The target is a DUF2262 domain-containing protein from Pedobacter.

Target sequence: MNSYHFNIYPFDSKQAQDCIVHFDSGIYHVHVEGKKIGVMVKNRNEEFAFQTDDKELMPLLEEISGNLHELQNRATFKDILLKKYSEILSAEFTDQETLALTLSDDTDLGDFASCLSDVIYDDVEFDEHLNVILSNISGDEVRDIQIN

Starting minibinder sequence: SARIRSRFGNLSERERARLRGEAQAKLRQLLRERAAAQARNPGQKAQIKKYFRERMEAVRAEYFRKLAQ

Predicted structure:
Amino acid sequence: MNSYHFNIYPFDSKQAQDCIVHFDSGIYHVHVEGKKIGVMVKNRNEEFAFQTDDKELMPLLEEISGNLHELQNRATFKDILLKKYSEILSAEFTDQETLALTLSDDTDLGDFASCLSDVIYDDVEFDEHLNVILSNISGDEVRDIQIN
Amino acid sequence: SARIRSRFGNLSERERARLRGEAQAKLRQLLRERAAAQARNPGQKAQIKKYFRERMEAVRAEYFRKLAQ
């Protein structure tokens, strides 16, 4: 997906404003409350930095960048788990706070969940709460791991 | 399984669970404190998130330091 949706609080506002960012061909197109306010690109010399020439976007850049970083690190975490653990057959976010993992029926789900719990923070580079739900293919066993 | 746990030295399962519970409690407390701070200062939510990110990173790092002893 090349679209990100989150709240910002610009200019010391007490009320949330809706921010949507569309990524297309290396350019991040930023909309706030439905109004396009500018574009930004990743800084090639710093992985988590963005830059813009748009004056309306400049004062919001740090907040928008932080939200994108959080969302991208959550997506990266899913891919890391799939790469590191062959026991995990699929991984899917079912909502903003839930990552569902499906494991083969050959895997001892309770033992795997216990092992993963011990090491999970090695790969966590985000701060929001995430509930990781582990189930087997047949769906008759479930475990959860709370992150953050 | 033994593959995943090769990093933990001689800690028992009970001690590893205790360390994990301690870290989780600290992380959940930090998230509660962040929510309270953001409620009091809604125009500073990004600055407050950055402040608490550093503290949460420290909790996770200390957890692994304790696991590795």

All structures and binding outcomes described here are computed predictions, and none comes from an assay.

The first mutant carries L31A in the binder's second helix, where leucine rests against target N148. Its predicted classification is affinity-reducing. No reliable bound structure emerges, but alanine is plausibly too small to cover the surface that leucine does. The starting design remains the running best.

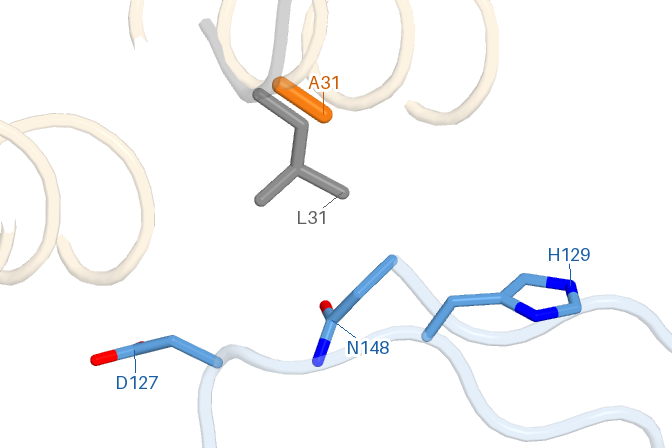
L31A beside target D127, H129 and N148, with the old side chain in gray, the new one in orange and target residues in blue. The close-ups each come from a single predicted structure, whose polar contacts are dashed; the text counts only contacts that most of the models share.

R34L, further along that helix, replaces an arginine that forms a salt bridge with target E128. Should the binder carry it, its affinity is expected to fall sharply. The mutant cannot be placed on the target with confidence. A positive, polar side chain probably suits this acidic loop better than a hydrocarbon, although the bridge alone need not account for the loss.

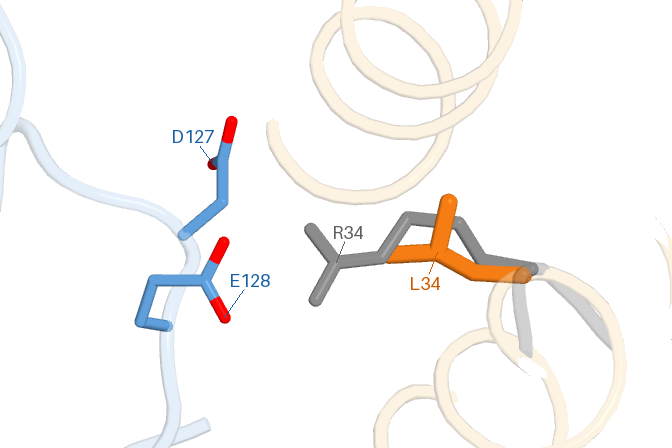
R34L overlaid on the earlier design's pose, near target D127 and E128.

In the binder's third helix, M56K alters a methionine lying against target D127 and N148. The resulting complex is likely looser than with the running best, and its geometry is uncertain. Although lysine could in principle pair with the aspartate, the cost of partly burying its charge may outweigh that attraction.

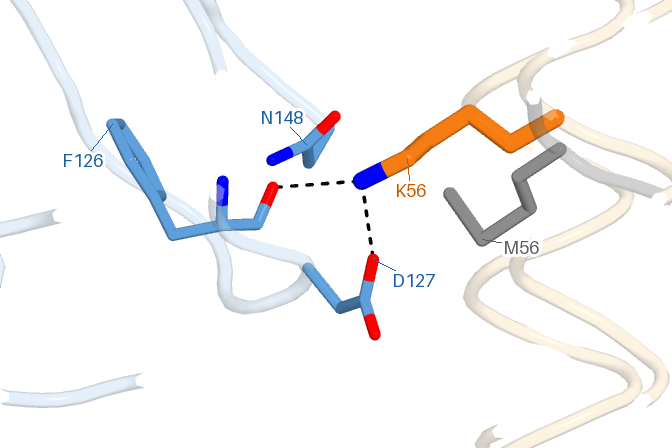
M56K with target F126, D127 and N148.

K45H changes a third-helix lysine that contacts target Y9. This mutant is classified by prediction as affinity-enhancing and becomes the running best. Histidine keeps the contact, and its flat ring may fit the tyrosine better than a flexible chain does. Elsewhere, binder Y63 gains packing against target D118, while binder R60 loses its hydrogen bond to the backbone of target F126.

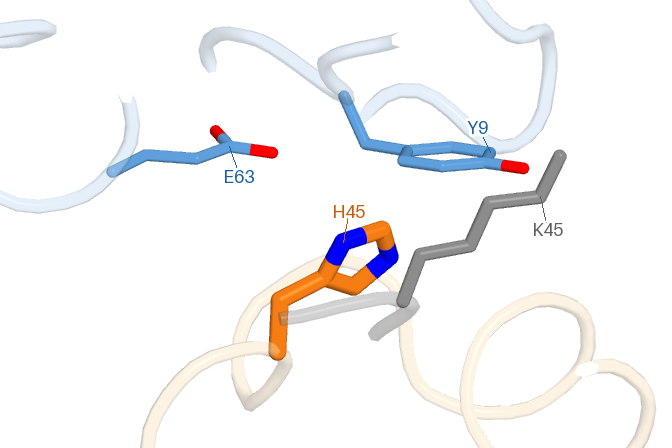
K45H with target Y9 and E63.

Q24N and R28N come together in the second helix. Binder Q24 hydrogen-bonds to the backbone of target Q146, while binder R28 bonds to target H129, Q146 and the backbone of N148, against which it also packs. With both mutations, predicted affinity rises, and the pair is carried forward. N24 now hydrogen-bonds to target Y121 and lies against Q146, which N28 only grazes. The new bond may compensate for those surrendered, but the two mutations' contributions cannot be separated.

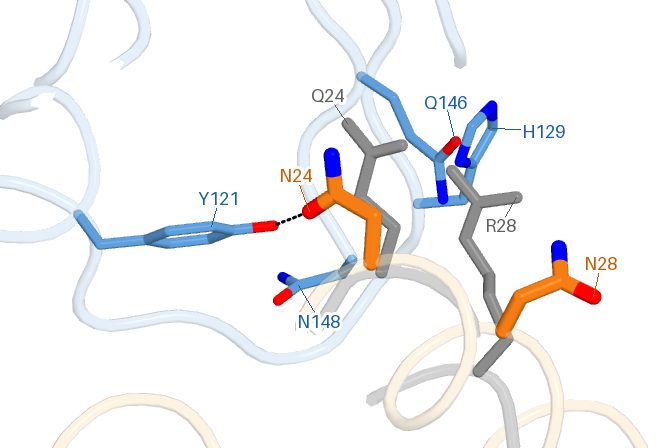
Q24N and R28N among target Y121, H129, Q146 and N148.

The next mutant combines G43K and R60V. The binder's loop glycine lightly brushes target D12, S13 and K14, whereas the third-helix arginine meets target Y121, forms a salt bridge with D127 and hydrogen-bonds to N148. The complex is likely much looser than with the running best, and no dependable structure is obtained. Valine's inability to make the arginine's polar contacts is a plausible cause, though the loop may also need glycine's flexibility.

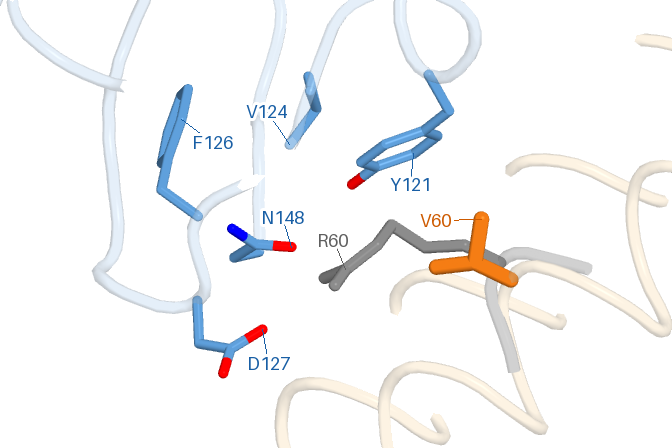
R60V overlaid on the earlier design's pose, with target Y121, V124, F126, D127 and N148.

L31P substitutes proline for the second-helix leucine beside target N148. The computed classification is roughly affinity-neutral, and leucine is retained. Proline makes only glancing contact with target D127, and the salt bridge from binder R34 to target E128 disappears, suggesting that this bridge is dispensable here. The contacts do not explain why a residue that usually disrupts helices is tolerated.

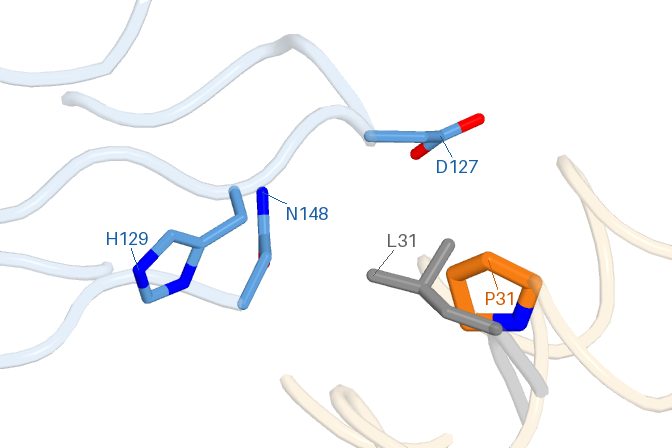
L31P with target D127, H129 and N148.

E13D shortens a glutamate, early in the binder's second helix, that scarcely reaches target S114. Should the binder carry it, its modelled affinity will hold about steady, so the running best is unchanged. Aspartate has no persistent target contact, although binder R5 gains a hydrogen bond to target S114. The position seems too peripheral for so conservative a change to matter.

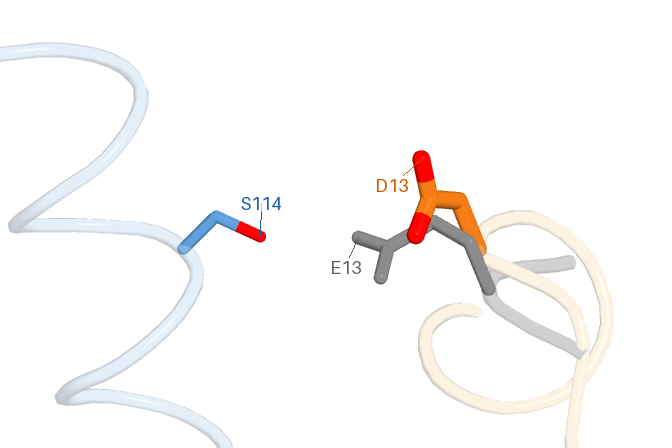
E13D near target S114.

F64R replaces a third-helix phenylalanine that sits against target V119, Y121 and D122. The complex is predicted to be tighter than with the running best, and the mutation is kept. Arginine still lies along Y121 and adds a hydrogen bond to its backbone. Further hydrogen bonds form from binder S1 to target D111 and from binder R60 to the backbone of target F126. Arginine probably suits this acidic region by combining a long packing surface with a positive, hydrogen-donating tip.

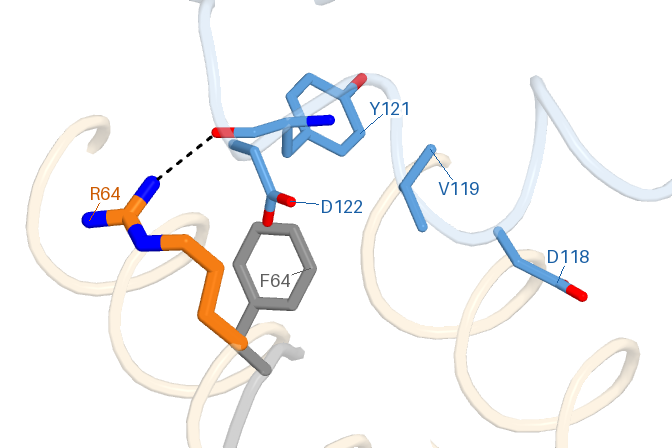
F64R with target D118, V119, Y121 and D122.

N24T and R60W alter two binder residues around target Y121. N24 hydrogen-bonds to it and touches target Q146; R60 packs against it and target V124, with polar links to the F126 backbone, D127 and N148. The mutant is predicted to be strongly affinity-reducing, and its binding arrangement is unresolved. Bulky, neutral tryptophan is unlikely to reproduce the arginine's network, though threonine may share responsibility.

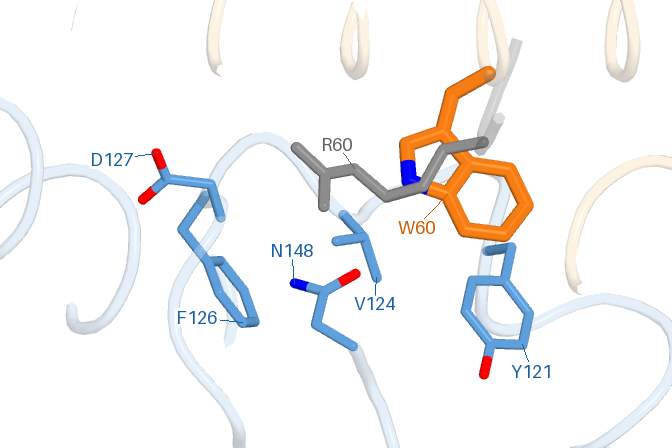
R60W with target Y121, V124, F126, D127 and N148.

L27M is paired with M56S. Binder L27, in the second helix, contacts target Y121 and N148, while binder M56 contacts target D127 and N148. With this pair, affinity is expected to drop steeply. M27 now lies against D127 and N148, leaving Y121, and S56 reaches only D127. Thinner nonpolar packing over this patch may be the cause, but neither mutation is isolated.

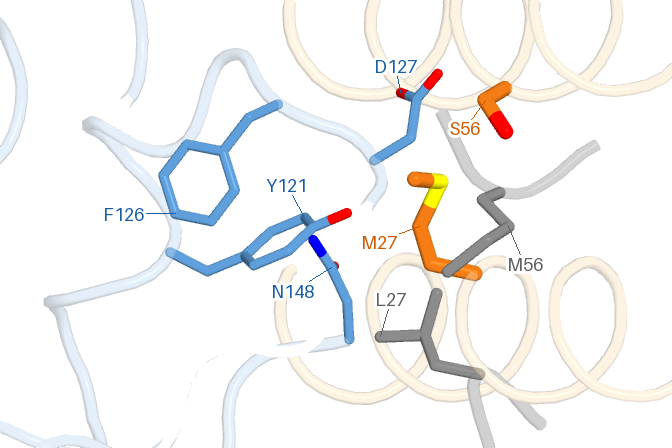
L27M and M56S with target Y121, F126, D127 and N148.

L27K and R64E change the binder leucine that touches target Y121 and N148 and the arginine that lies along Y121 and bonds to its backbone. The complex is likely far looser than with the running best. No trustworthy structure is available, but either mutation could be costly: lysine brings charge into a packing position, and glutamate cannot donate the backbone hydrogen bond and may be repelled by nearby target acids.

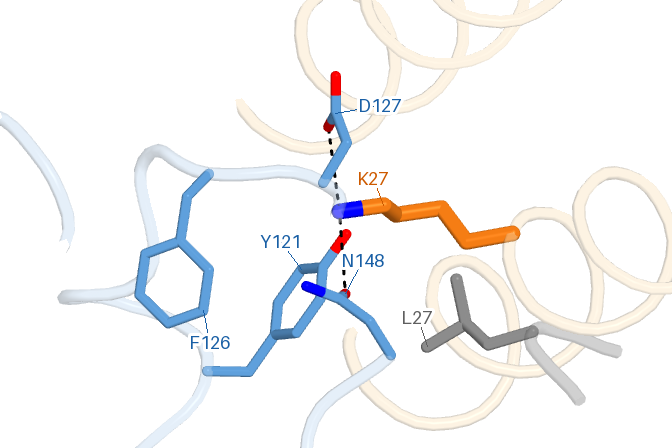
L27K with target Y121, F126, D127 and N148.

K49S and L67K both fall in the third helix, where binder K49 hydrogen-bonds to target N67 and binder L67 rests on target D118. The predicted classification is strongly affinity-reducing. S49 makes no lasting contact, while K67 forms a salt bridge with target D122, and binder R64 gains links to target E125 and the V124 backbone. However, binder S1 loses its hydrogen bond to target D111, and binder I4 and R53 lose packing against target Y85 and D127, respectively. These scattered changes suggest a shift in seating that the new salt bridges do not repay.

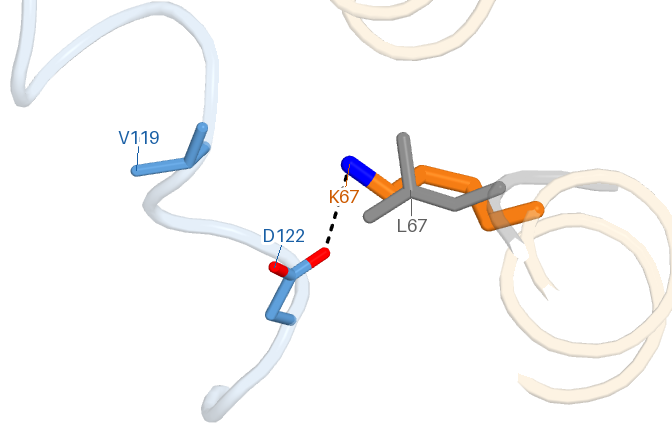
L67K near target V119 and D122, with the old binder overlaid on the new pose.

A46F enlarges a third-helix alanine that touches target E63. Should the binder carry it, its affinity is predicted to stay much the same, and alanine remains. The ring reaches both target E62 and E63, but these charged residues probably offer little reward for extra hydrophobic surface.

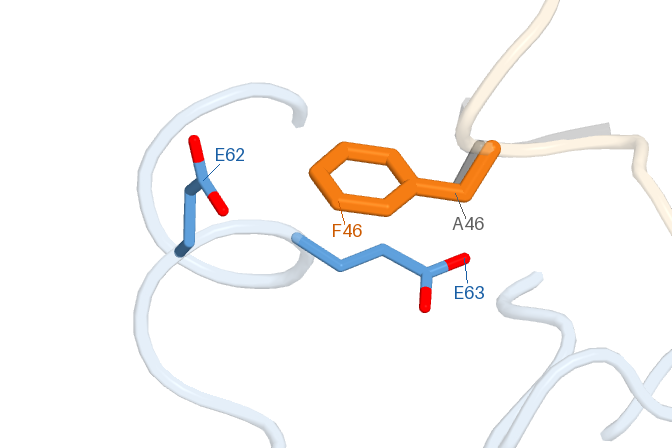
A46F with target E62 and E63.

L31H places histidine where the binder's leucine meets target N148. This complex is likely looser than with the running best. Histidine only skims target D127, E128, H129 and N148. Binder Y63 gains a hydrogen bond to the backbone of target S117, while binder I4 loses its packing against target Y85. The polar ring may give up water without finding a firm partner in return.

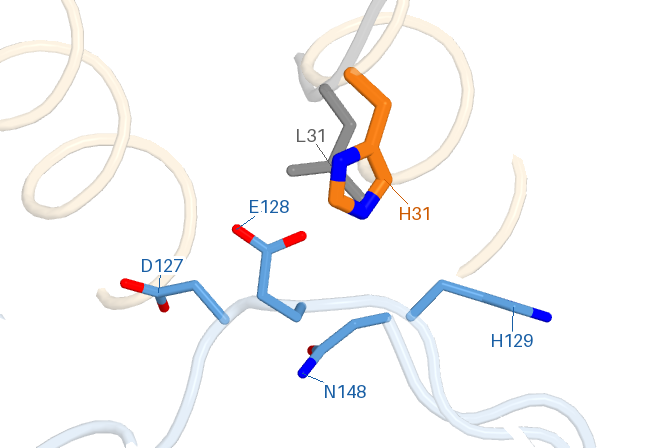
L31H with target D127, E128, H129 and N148.

R53H replaces a third-helix arginine that both packs against target D127 and forms a salt bridge with it. The mutant is computed to be about affinity-neutral and is not adopted. Histidine preserves the packing and makes a hydrogen bond to D127, apparently an adequate substitute for the charge pair.

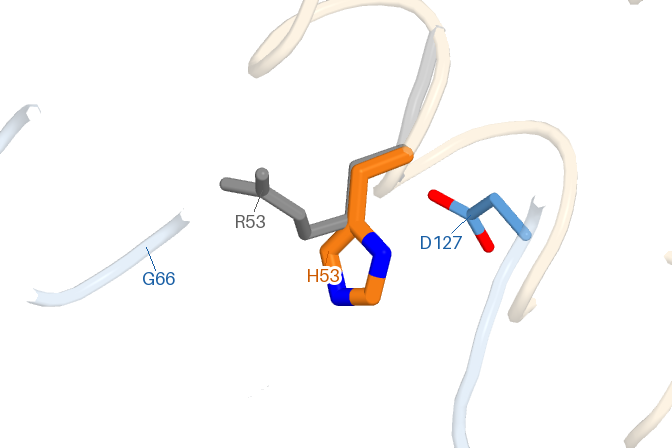
R53H with target G66 and D127.

I4L and Y63H lie at opposite ends of the binder sequence. I4, in the first helix, contacts target Y85, C115 and V119; Y63, in the third, contacts target D118 and Y121 and hydrogen-bonds to the D118 backbone. With both, modelled affinity holds roughly steady, and the running best stands. L4 meets target Y85, F112 and C115, while H63 keeps the backbone bond and the Y121 contact. Binder F8 also gains packing against target C115, and binder R20 a hydrogen bond to target S117. Both replacements seem to preserve their roles, although opposing effects could cancel.

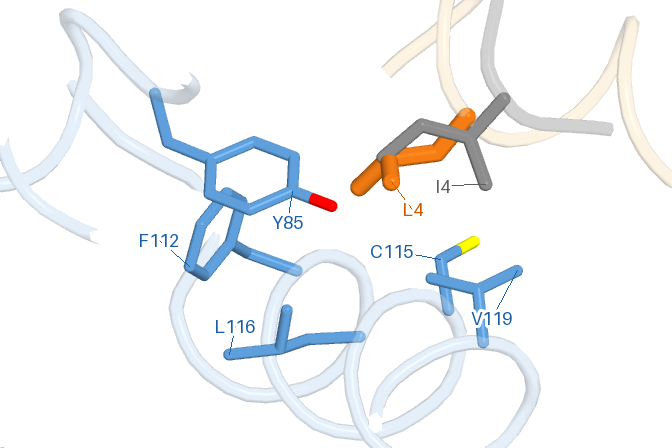
I4L with target Y85, F112, C115, L116 and V119.

R5I accompanies L31Y. Binder R5, in the first helix, forms a salt bridge with target D111 and lies against C115, while binder L31 touches target N148. The predicted complex is much looser than with the running best. I5 has no stable target contact, Y31 lies against target E128 and H129, and binder S1 loses its hydrogen bond to D111. Weaker anchoring at D111, an oversized ring at position 31, or both may be responsible.

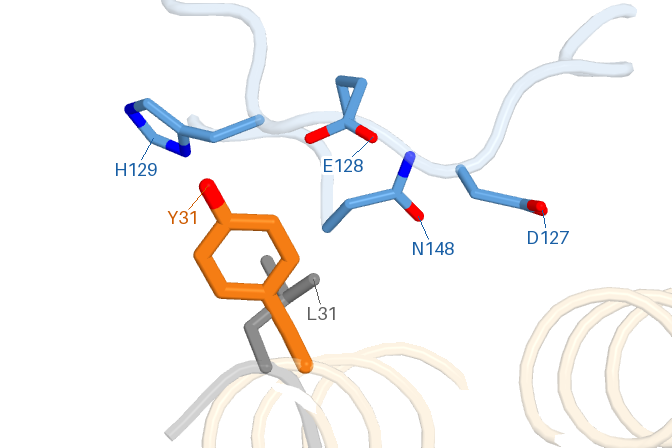
L31Y with target D127, E128, H129 and N148.

N24I replaces the second-helix asparagine that hydrogen-bonds to target Y121 and rests against Q146. Its predicted classification is affinity-reducing. Isoleucine makes only faint contact with either residue, and binder Y63 loses its hydrogen bond to the backbone of target D118. The site appears to prefer a compact hydrogen-bonding group to a branched hydrocarbon.

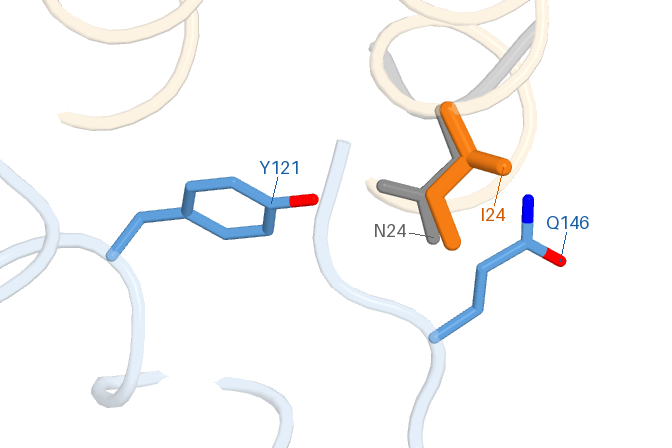
N24I with target Y121 and Q146.

The best design overall carries K45H, Q24N, R28N and F64R. It ranks far above the starting design in predicted binding, and its interface is modelled with confidence.

Final sequence: SARIRSRFGNLSERERARLRGEANAKLNQLLRERAAAQARNPGQHAQIKKYFRERMEAVRAEYRRKLAQ

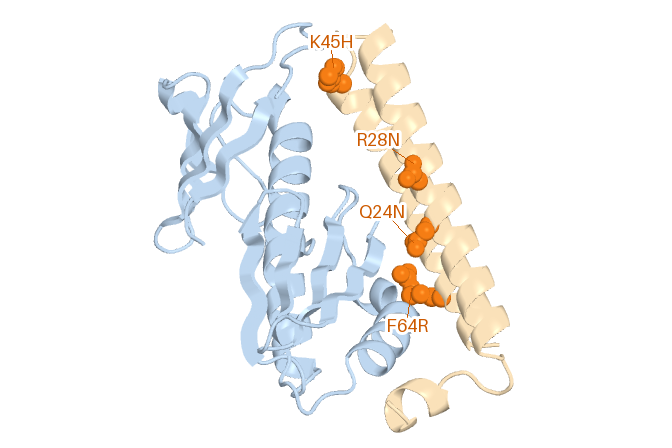
The whole final complex, with the target in pale blue, the binder in pale orange and the side chains that differ from the start as orange spheres.

Taken together, the predictions favor a binder that surrounds target Y121, D127 and N148 with nonpolar packing and well-placed hydrogen bonds. On the binder, this means arginine at 60 and 64, asparagine at 24 (adopted together with asparagine at 28), leucine at 27 and methionine at 56, although the evidence for 27 and 60 comes only from paired mutations. Position 31 does best with a medium-sized nonpolar residue, either leucine or proline. Beyond this core, the predictions favor histidine at 45 against target Y9 and arginine at 34 beside the target's acidic loop. The modelled interface also rests on binder I4 and F8 packing near target V119, and on basic binder residues at 5, 7, 16, 20 and 50 pairing with target D111, D122, D118 and E62.

There is predicted latitude for aspartate at binder position 13, phenylalanine at 46, histidine at 53, and I4L together with Y63H. The predictions disfavor alanine or histidine at 31, leucine at 34, lysine at 56 and isoleucine at 24, as well as the pairs that remove binder R5, L27 or R60, or K49 along with L67. Acidic as this surface is, an added lysine or salt bridge does not ensure better predicted binding, and charge appears to help where the surrounding packing and hydrogen bonds survive.